User: The target is an HRDC domain-containing protein from Neisseria: PSENANENISDGLTSERDKIMWQTLTAWRGKQAQTEGVALSKILSDDTLLDLIRLTPETDLDLQGVHGLGQVRIGRYATDILSVCYPFSDSLEDEAVSTRKLMRELLEWCTKTARIEDIEQHRIFSKVTLRAIAAKKPRTMAALAEIHGVGEEKLAKYGETVLEIVEEFLI

The starting design is a 74-residue minibinder: PSSLSPEEEEEEEEEDLKLLRSIYSYASSRLRRFLERNPGNEEAAERAAFFAEPLFRLIRLLVDIFAERRAARR

The predicted pose of the binder on its target:
Amino acid sequence: PSENANENISDGLTSERDKIMWQTLTAWRGKQAQTEGVALSKILSDDTLLDLIRLTPETDLDLQGVHGLGQVRIGRYATDILSVCYPFSDSLEDEAVSTRKLMRELLEWCTKTARIEDIEQHRIFSKVTLRAIAAKKPRTMAALAEIHGVGEEKLAKYGETVLEIVEEFLI
Amino acid sequence: PSSLSPEEEEEEEEEDLKLLRSIYSYASSRLRRFLERNPGNEEAAERAAFFAEPLFRLIRLLVDIFAERRAARR
Repeated sequence: PSENANENISDGLTSERDKIMWQTLTAWRGKQAQTEGVALSKILSDDTLLDLIRLTPETDLDLQGVHGLGQVRIGRYATDILSVCYPFSDSLEDEAVSTRKLMRELLEWCTKTARIEDIEQHRIFSKVTLRAIAAKKPRTMAALAEIHGVGEEKLAKYGETVLEIVEEFLI
Repeated sequence: PSSLSPEEEEEEEEEDLKLLRSIYSYASSRLRRFLERNPGNEEAAERAAFFAEPLFRLIRLLVDIFAERRAARR
């Protein structure tokens, strides 16, 4: 009967990760509701819990994008909510870490090059473009050329060096 | 209300333990894979340490929740 409502929502979730998060968030919500003597929805609604699963916030700033979480609820629950969600976030994914490390290498090269040419770093590549390069990890000039912010002139001047940095990173 | 039969209490305890094991298995698998793919990387080691702290906090939070729930029924 009433227990089936939580099980039905869990059955509708497709991944084991999402089901684990749902079980954890509902256990936490139940405890908070009991402590405060209020209904479960007064703590956080089911829709808000599903948004937390979808967004998987890592920081207080990420919580500001969650529907149903105003400043009062963030002030009360942020620590617990983030403790529940963070272990399931993409913070450890090899791709995300790899992208950040390569971004650092590209930015270091870009900064050094800008200093040598006596121009601002963004005139070589913007940080947005560098991040896109780091994420895509292009191995050919054609793949590099597909990235927004990489035009013909920048390809001619810097393309081979960028590809060398990516190639050496991937070894 | 919180009235459960002995069989329902045992089932709840089993589900609580299953949840804790699932969390640990999921997180430790990811952590192990991450460290194996990033040997000798200081940034990766720092990120792994940052990941471990929230994981332990989550485990502790759930253990406290389950213990308090059980105590409230006595």

Where does it sit?

Advisor: Its two helices cover a mostly helical target surface, running from Lys31 and Trp28 past Ile20 to Tyr86, Pro87, Phe88 and Leu92. All structures and binding effects here are computed, not measured.

User: Taking each replacement as a change to the binder, what does p.Leu19Tyr/p.Ile65Tyr/p.Ala72Thr do?

Advisor: Leu19 starts against target Gln23, Ile65 against target Trp28 and Lys31, and Ala72 grazes target Gln34. Predicted affinity falls sharply. No reliable placement emerges, so crowding by the tyrosines is only a guess. The starting design remains the current lead.

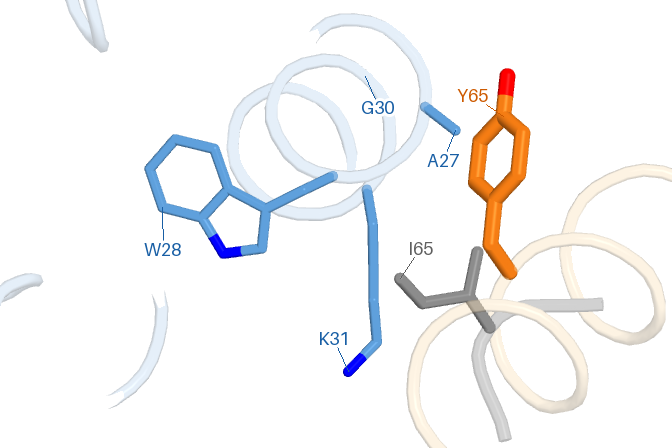
Binder p.Ile65Tyr near target Trp28 and Lys31, with the old side chain gray, the new one orange and target residues blue. These views use one predicted model apiece and draw its polar contacts as dashes; the discussion ignores those that don't recur across predictions.

User: What about p.Ser22Asp/p.Tyr26Arg/p.Phe51Tyr?

Advisor: Ser22 meets target Ile20, Tyr26 lies against target Arg17 and Phe88, and Phe51 covers target Tyr86, Pro87 and Leu92. The variant is predicted to bind far more weakly. The binder shifts, Arg26 moves onto target Pro87, and binder Arg30 loses its hydrogen bonds to the target backbone. Trading an aromatic ring for a positive charge near target Arg17 may contribute.

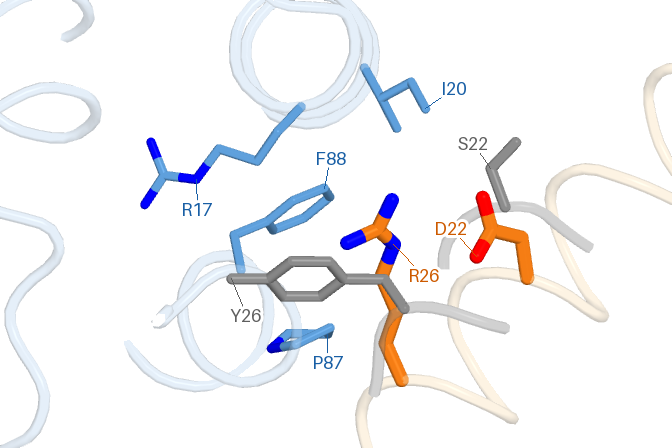
Binder p.Tyr26Arg/p.Ser22Asp with target Arg17, Ile20, Pro87 and Phe88.

User: And p.Leu31Met/p.Glu68Phe?

Advisor: Leu31 skims target Leu92, while Glu68 forms a salt bridge with target Lys31. Predicted affinity rises, making this the current lead. Phe68 lies along target Lys31 and Gln34, Met31 stays marginal, and binder Phe34 and Ile65 gain contacts. A ring covering the carbon stems of those target side chains may outweigh an exposed salt bridge, though neither replacement is tested alone.

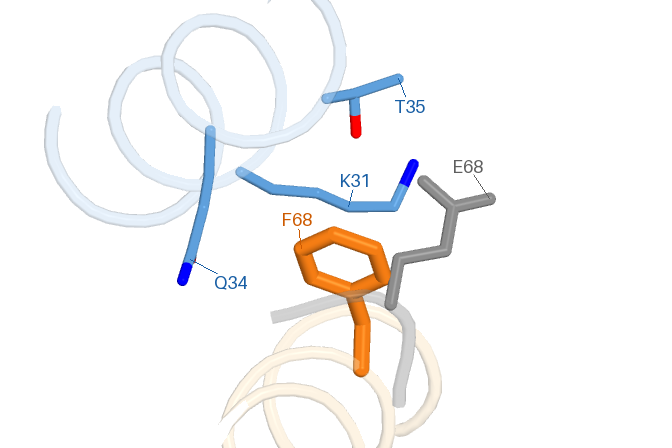
Binder p.Glu68Phe beside target Lys31, Gln34 and Thr35.

User: How does p.Tyr26Gln/p.Glu43Gln/p.Leu55Ala compare with that lead?

Advisor: Tyr26 contacts target Arg17 and Phe88, Glu43 sits near the like-charged target Glu95, and Leu55 brushes target Pro87. The set is computed to be strongly unfavorable. Its binding position is uncertain, but losing ring and leucine packing plausibly outweighs any relief of repulsion.

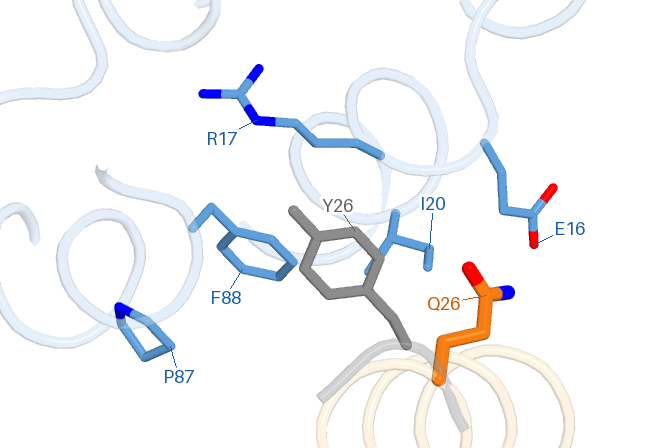
Binder p.Tyr26Gln, overlaid on the earlier pose, near target Arg17, Ile20 and Phe88.

User: What happens with p.Arg30Phe/p.Leu62Phe/p.Phe68Trp?

Advisor: Arg30 hydrogen-bonds to the target backbone at Pro87 and Ser89 and pairs with target Glu93. Leu62 touches target Thr24, and Phe68 target Lys31 and Gln34. Predicted affinity decreases steeply, with no dependable arrangement of the complex. Phenylalanine cannot supply arginine's hydrogen bonds, and the other enlarged side chains may fit poorly.

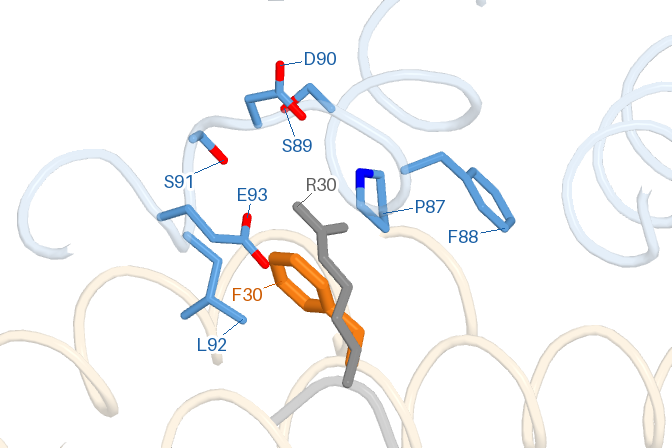
Binder p.Arg30Phe, overlaid on the earlier pose, near target Pro87, Ser89 and Glu93.

User: What does a round with p.Glu43Gly/p.Ala44Glu show?

Advisor: Glu43 lies near target Glu95, and Ala44 has no lasting partner. Predicted affinity is essentially unchanged, so the current lead stays. Neither new residue engages the target. The binder shifts, with Phe34 and Arg47 leaving target Leu92 for target Val97 and Arg100 respectively, perhaps an even trade.

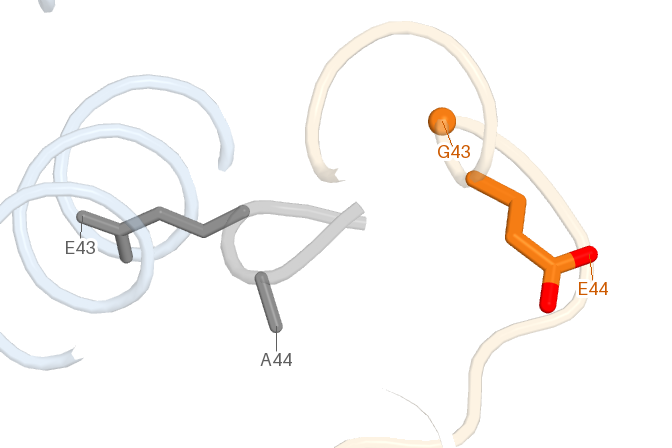
Binder p.Glu43Gly/p.Ala44Glu, with the old binder overlaid on the new pose.

User: And p.Arg30Asn/p.Ala72Arg?

Advisor: Arg30 holds the target backbone at Pro87 and Ser89, while Ala72 just reaches target Gln34. This pair is expected to reduce affinity greatly. In a shifted complex, Arg72 hydrogen-bonds to target Gln34, but Asn30 makes no stable contact. Asparagine is polar but probably too short to span the gap.

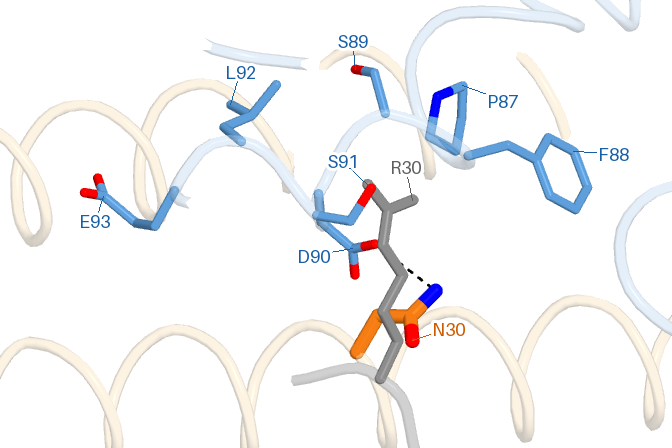
Binder p.Arg30Asn with target Pro87, Ser89, Leu92 and Glu93.

User: How does p.Leu19Ser/p.Pro39Leu/p.Leu61Tyr fare?

Advisor: Leu19 rests on target Ile20 and Gln23, Pro39 is in a loop without steady target contact, and Leu61 grazes target Asp80, Ser83 and Val84. It is predicted to bind much more weakly. The binder cannot be placed reliably, leaving lost packing, an altered loop and crowding as possible causes.

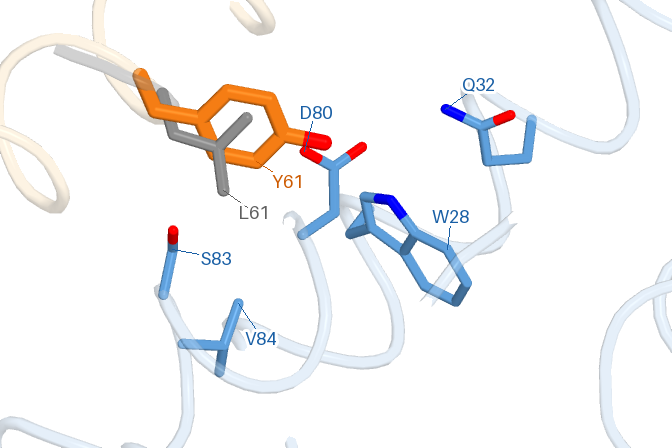
Binder p.Leu61Tyr, overlaid on the earlier pose, near target Asp80, Ser83 and Val84.

User: What about p.Leu19Lys/p.Pro54Leu?

Advisor: Leu19 covers target Ile20 and Gln23, and Pro54 meets target Tyr86. Predicted affinity falls a long way. Leu54 keeps that tyrosine contact, but Lys19 disengages and binder Ser22 leaves target Ile20. Uncovering this hydrophobic spot is a likely cost.

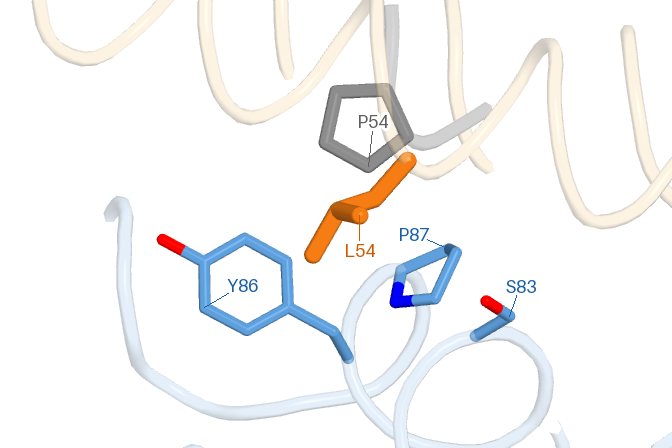
Binder p.Pro54Leu beside target Ser83, Tyr86 and Pro87.

User: And p.Ala27Leu/p.Arg30Lys/p.Pro54Ala?

Advisor: Binder Ala27 has no steady partner, Arg30 bonds to the target's backbone and Glu93, and Pro54 touches target Tyr86. The combination is computed to be favorable and becomes the current lead. Leu27 reaches target Pro87 and Phe88, Lys30 keeps the backbone hydrogen bonds without the salt bridge, and Ala54 shares target Tyr86 with binder Phe50. Leucine may fill a hydrophobic gap, and alanine suits a helix better than proline, but their contributions cannot be separated.

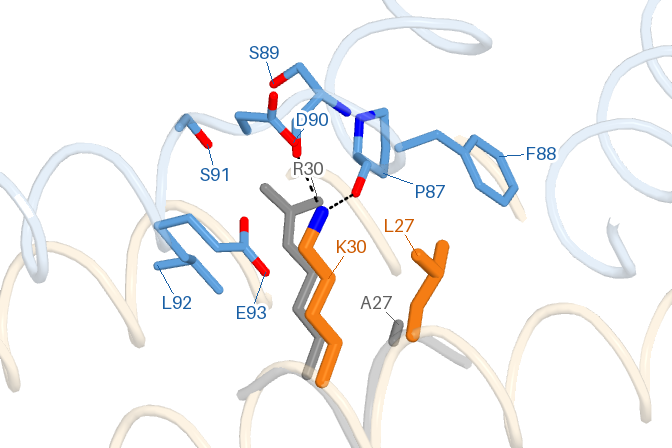
Binder p.Arg30Lys/p.Ala27Leu with target Pro87, Phe88, Ser89 and Glu93.

User: What does p.Met31Ile/p.Glu42Pro/p.Phe51His do to that lead?

Advisor: Met31 skims target Leu92, Glu42 has no regular contact, and Phe51 lies on target Pro87 and Leu92. Predicted affinity holds about level, and nothing is carried forward. His51 still meets target Leu92 and hydrogen-bonds to target Tyr86 and Ser91, possibly compensating for its less hydrophobic ring.

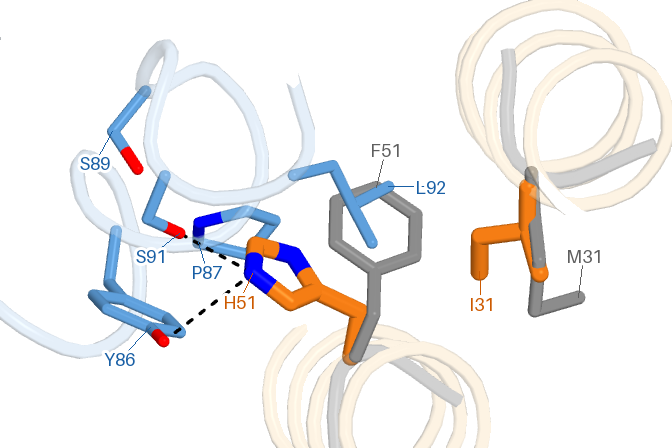
Binder p.Phe51His/p.Met31Ile near target Tyr86, Ser91 and Leu92.

User: How about p.Glu15Arg/p.Ser29Gly?

Advisor: Neither original residue consistently touches the target. The pair is computed to be roughly neutral and is not kept. The new residues also stay out of the interface, which probably explains the tolerance.

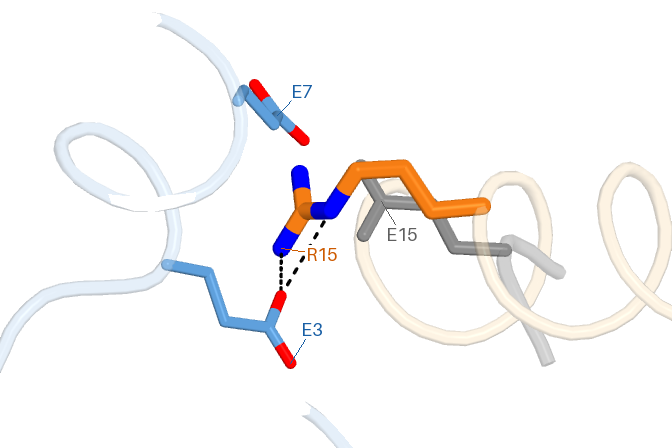
Binder p.Glu15Arg with target Glu3 and Glu7.

User: And p.Glu15Arg/p.Asn41Ser?

Advisor: Glu15 is free of the target, while Asn41, in the binder's loop, hydrogen-bonds to the backbone of target Ala135 and touches target Lys136. The variant is predicted to bind about as tightly, leaving the current lead in place. Ser41 loses those contacts, suggesting that they add little.

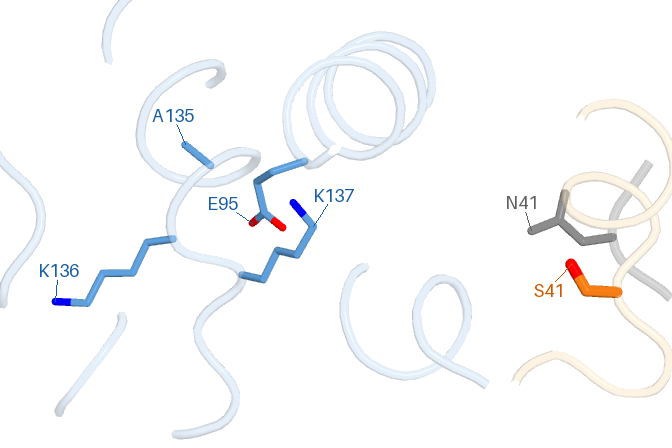
Binder p.Asn41Ser near target Ala135 and Lys136.

User: What comes of p.Leu19Ala/p.Ile23Thr/p.Phe68Ile?

Advisor: Leu19 and Ile23 both meet target Ile20, and Phe68 spans target Lys31 and Gln34. Predicted affinity decreases. The binder shifts and Ala19 loses contact, while Thr23 retains target Ile20 and Ile68 keeps only target Lys31. Smaller side chains probably bury less surface at both patches.

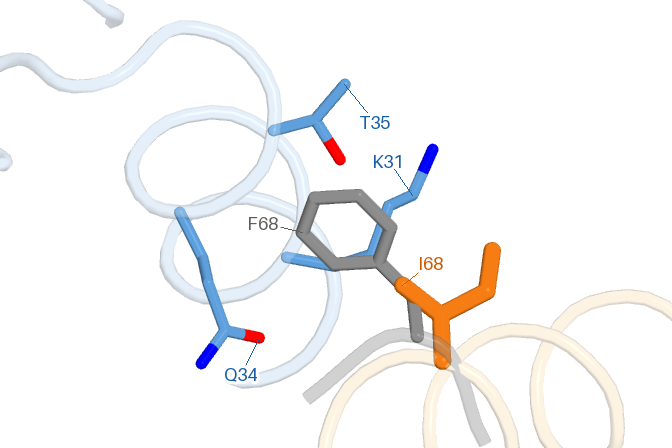
Binder p.Phe68Ile beside target Lys31, Gln34 and Thr35.

User: What about p.Leu19Ser/p.Glu43Met/p.Leu61Asn?

Advisor: Leu19 contacts target Ile20 and Gln23, Glu43 neighbors target Glu95, and Leu61 brushes target Asp80, Ser83 and Val84. These replacements are expected to reduce affinity substantially. Ser19 hydrogen-bonds to target Gln23 and Met43 reaches target Ala135, but Asn61 disengages, and binder positions 19 and 22 both lose target Ile20. The new contacts apparently cannot repay the lost packing.

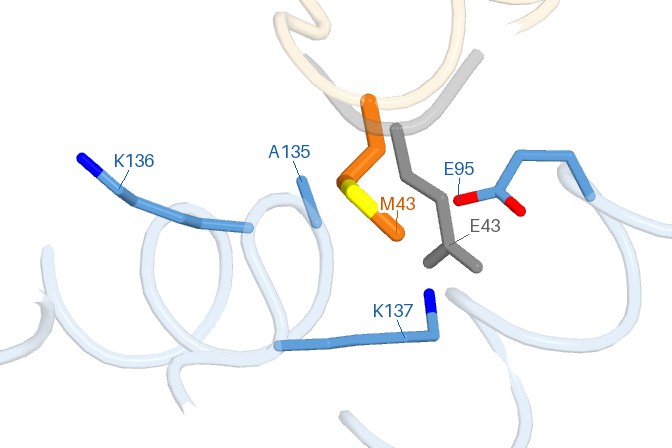
Binder p.Glu43Met near target Glu95 and Ala135, with the old binder overlaid on the new pose.

User: And a round with p.Glu15Arg/p.Phe51His?

Advisor: Glu15 lacks a partner, and Phe51 rests on target Pro87 and Leu92. Predicted affinity hardly moves, so the current lead stands. His51 lies against target Tyr86 and Leu92 and hydrogen-bonds to target Ser91, again suggesting that a polar ring can serve here.

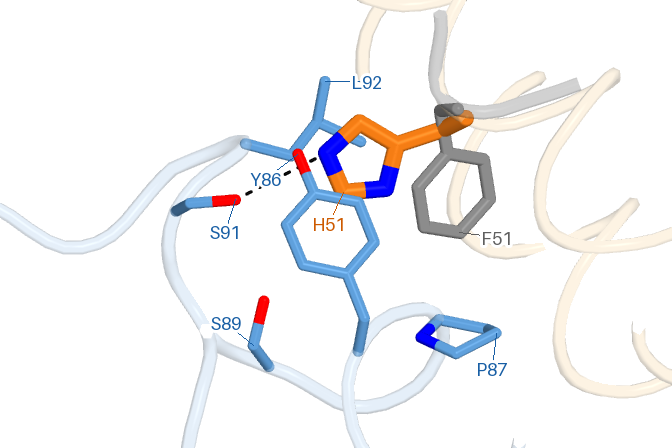
Binder p.Phe51His with target Tyr86, Pro87, Ser91 and Leu92.

User: How does p.Leu19Lys/p.Tyr26Ile/p.Leu27Ala fare?

Advisor: Leu19 covers target Ile20 and Gln23. Tyr26 touches target Glu16, Arg17, Ile20 and Phe88, and Leu27 meets target Pro87 and Phe88. The result is computed to be highly unfavorable. The binder shifts, Lys19 only grazes target Gln23, and binder positions 26 and 27 lose their hold. This probably strips much of the cover from target Ile20 and Phe88.

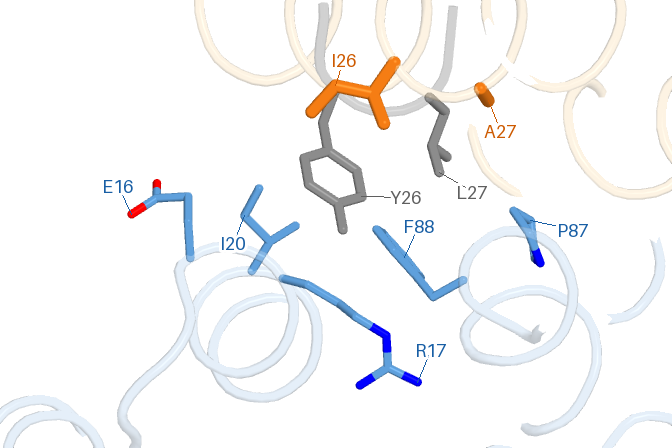
Binder p.Tyr26Ile/p.Leu27Ala near target Arg17, Ile20, Pro87 and Phe88.

User: Which design is best overall?

Advisor: The one carrying p.Ala27Leu/p.Arg30Lys/p.Leu31Met/p.Pro54Ala/p.Glu68Phe. It is predicted to bind far more tightly than the start, with a confidently modelled interface: PSSLSPEEEEEEEEEDLKLLRSIYSYLSSKMRRFLERNPGNEEAAERAAFFAEALFRLIRLLVDIFAFRRAARR

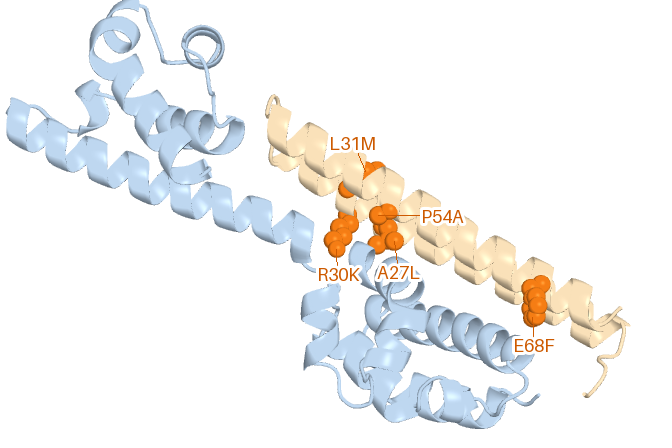
The final complex, with the target pale blue, the binder pale orange and side chains that differ from the start as orange spheres.

User: What does this target want from a binder?

Advisor: The predictions favor hydrophobic cover over target Ile20, Pro87 and Phe88, supplied by binder Leu19, Ile23, Leu27 and the aromatic Tyr26. At binder position 30, they favor a long hydrogen-bond donor, lysine or arginine, that reaches the target backbone at Pro87 and Ser89.

On the binder's second helix, they favor phenylalanine or histidine at 51 against target Leu92, alanine at 54 beside target Tyr86, and phenylalanine at 68 along target Lys31 and Gln34. Binder Leu58, Leu62 and Ile65 form an aliphatic strip between these patches, while positions 15, 29 and 41 to 44 appear tolerant.

They disfavor designs that give up Leu19 or Tyr26, or put a short or nonpolar side chain at 30, even when a hydrogen bond appears elsewhere. Because every round combines replacements, these preferences for single positions remain inferences.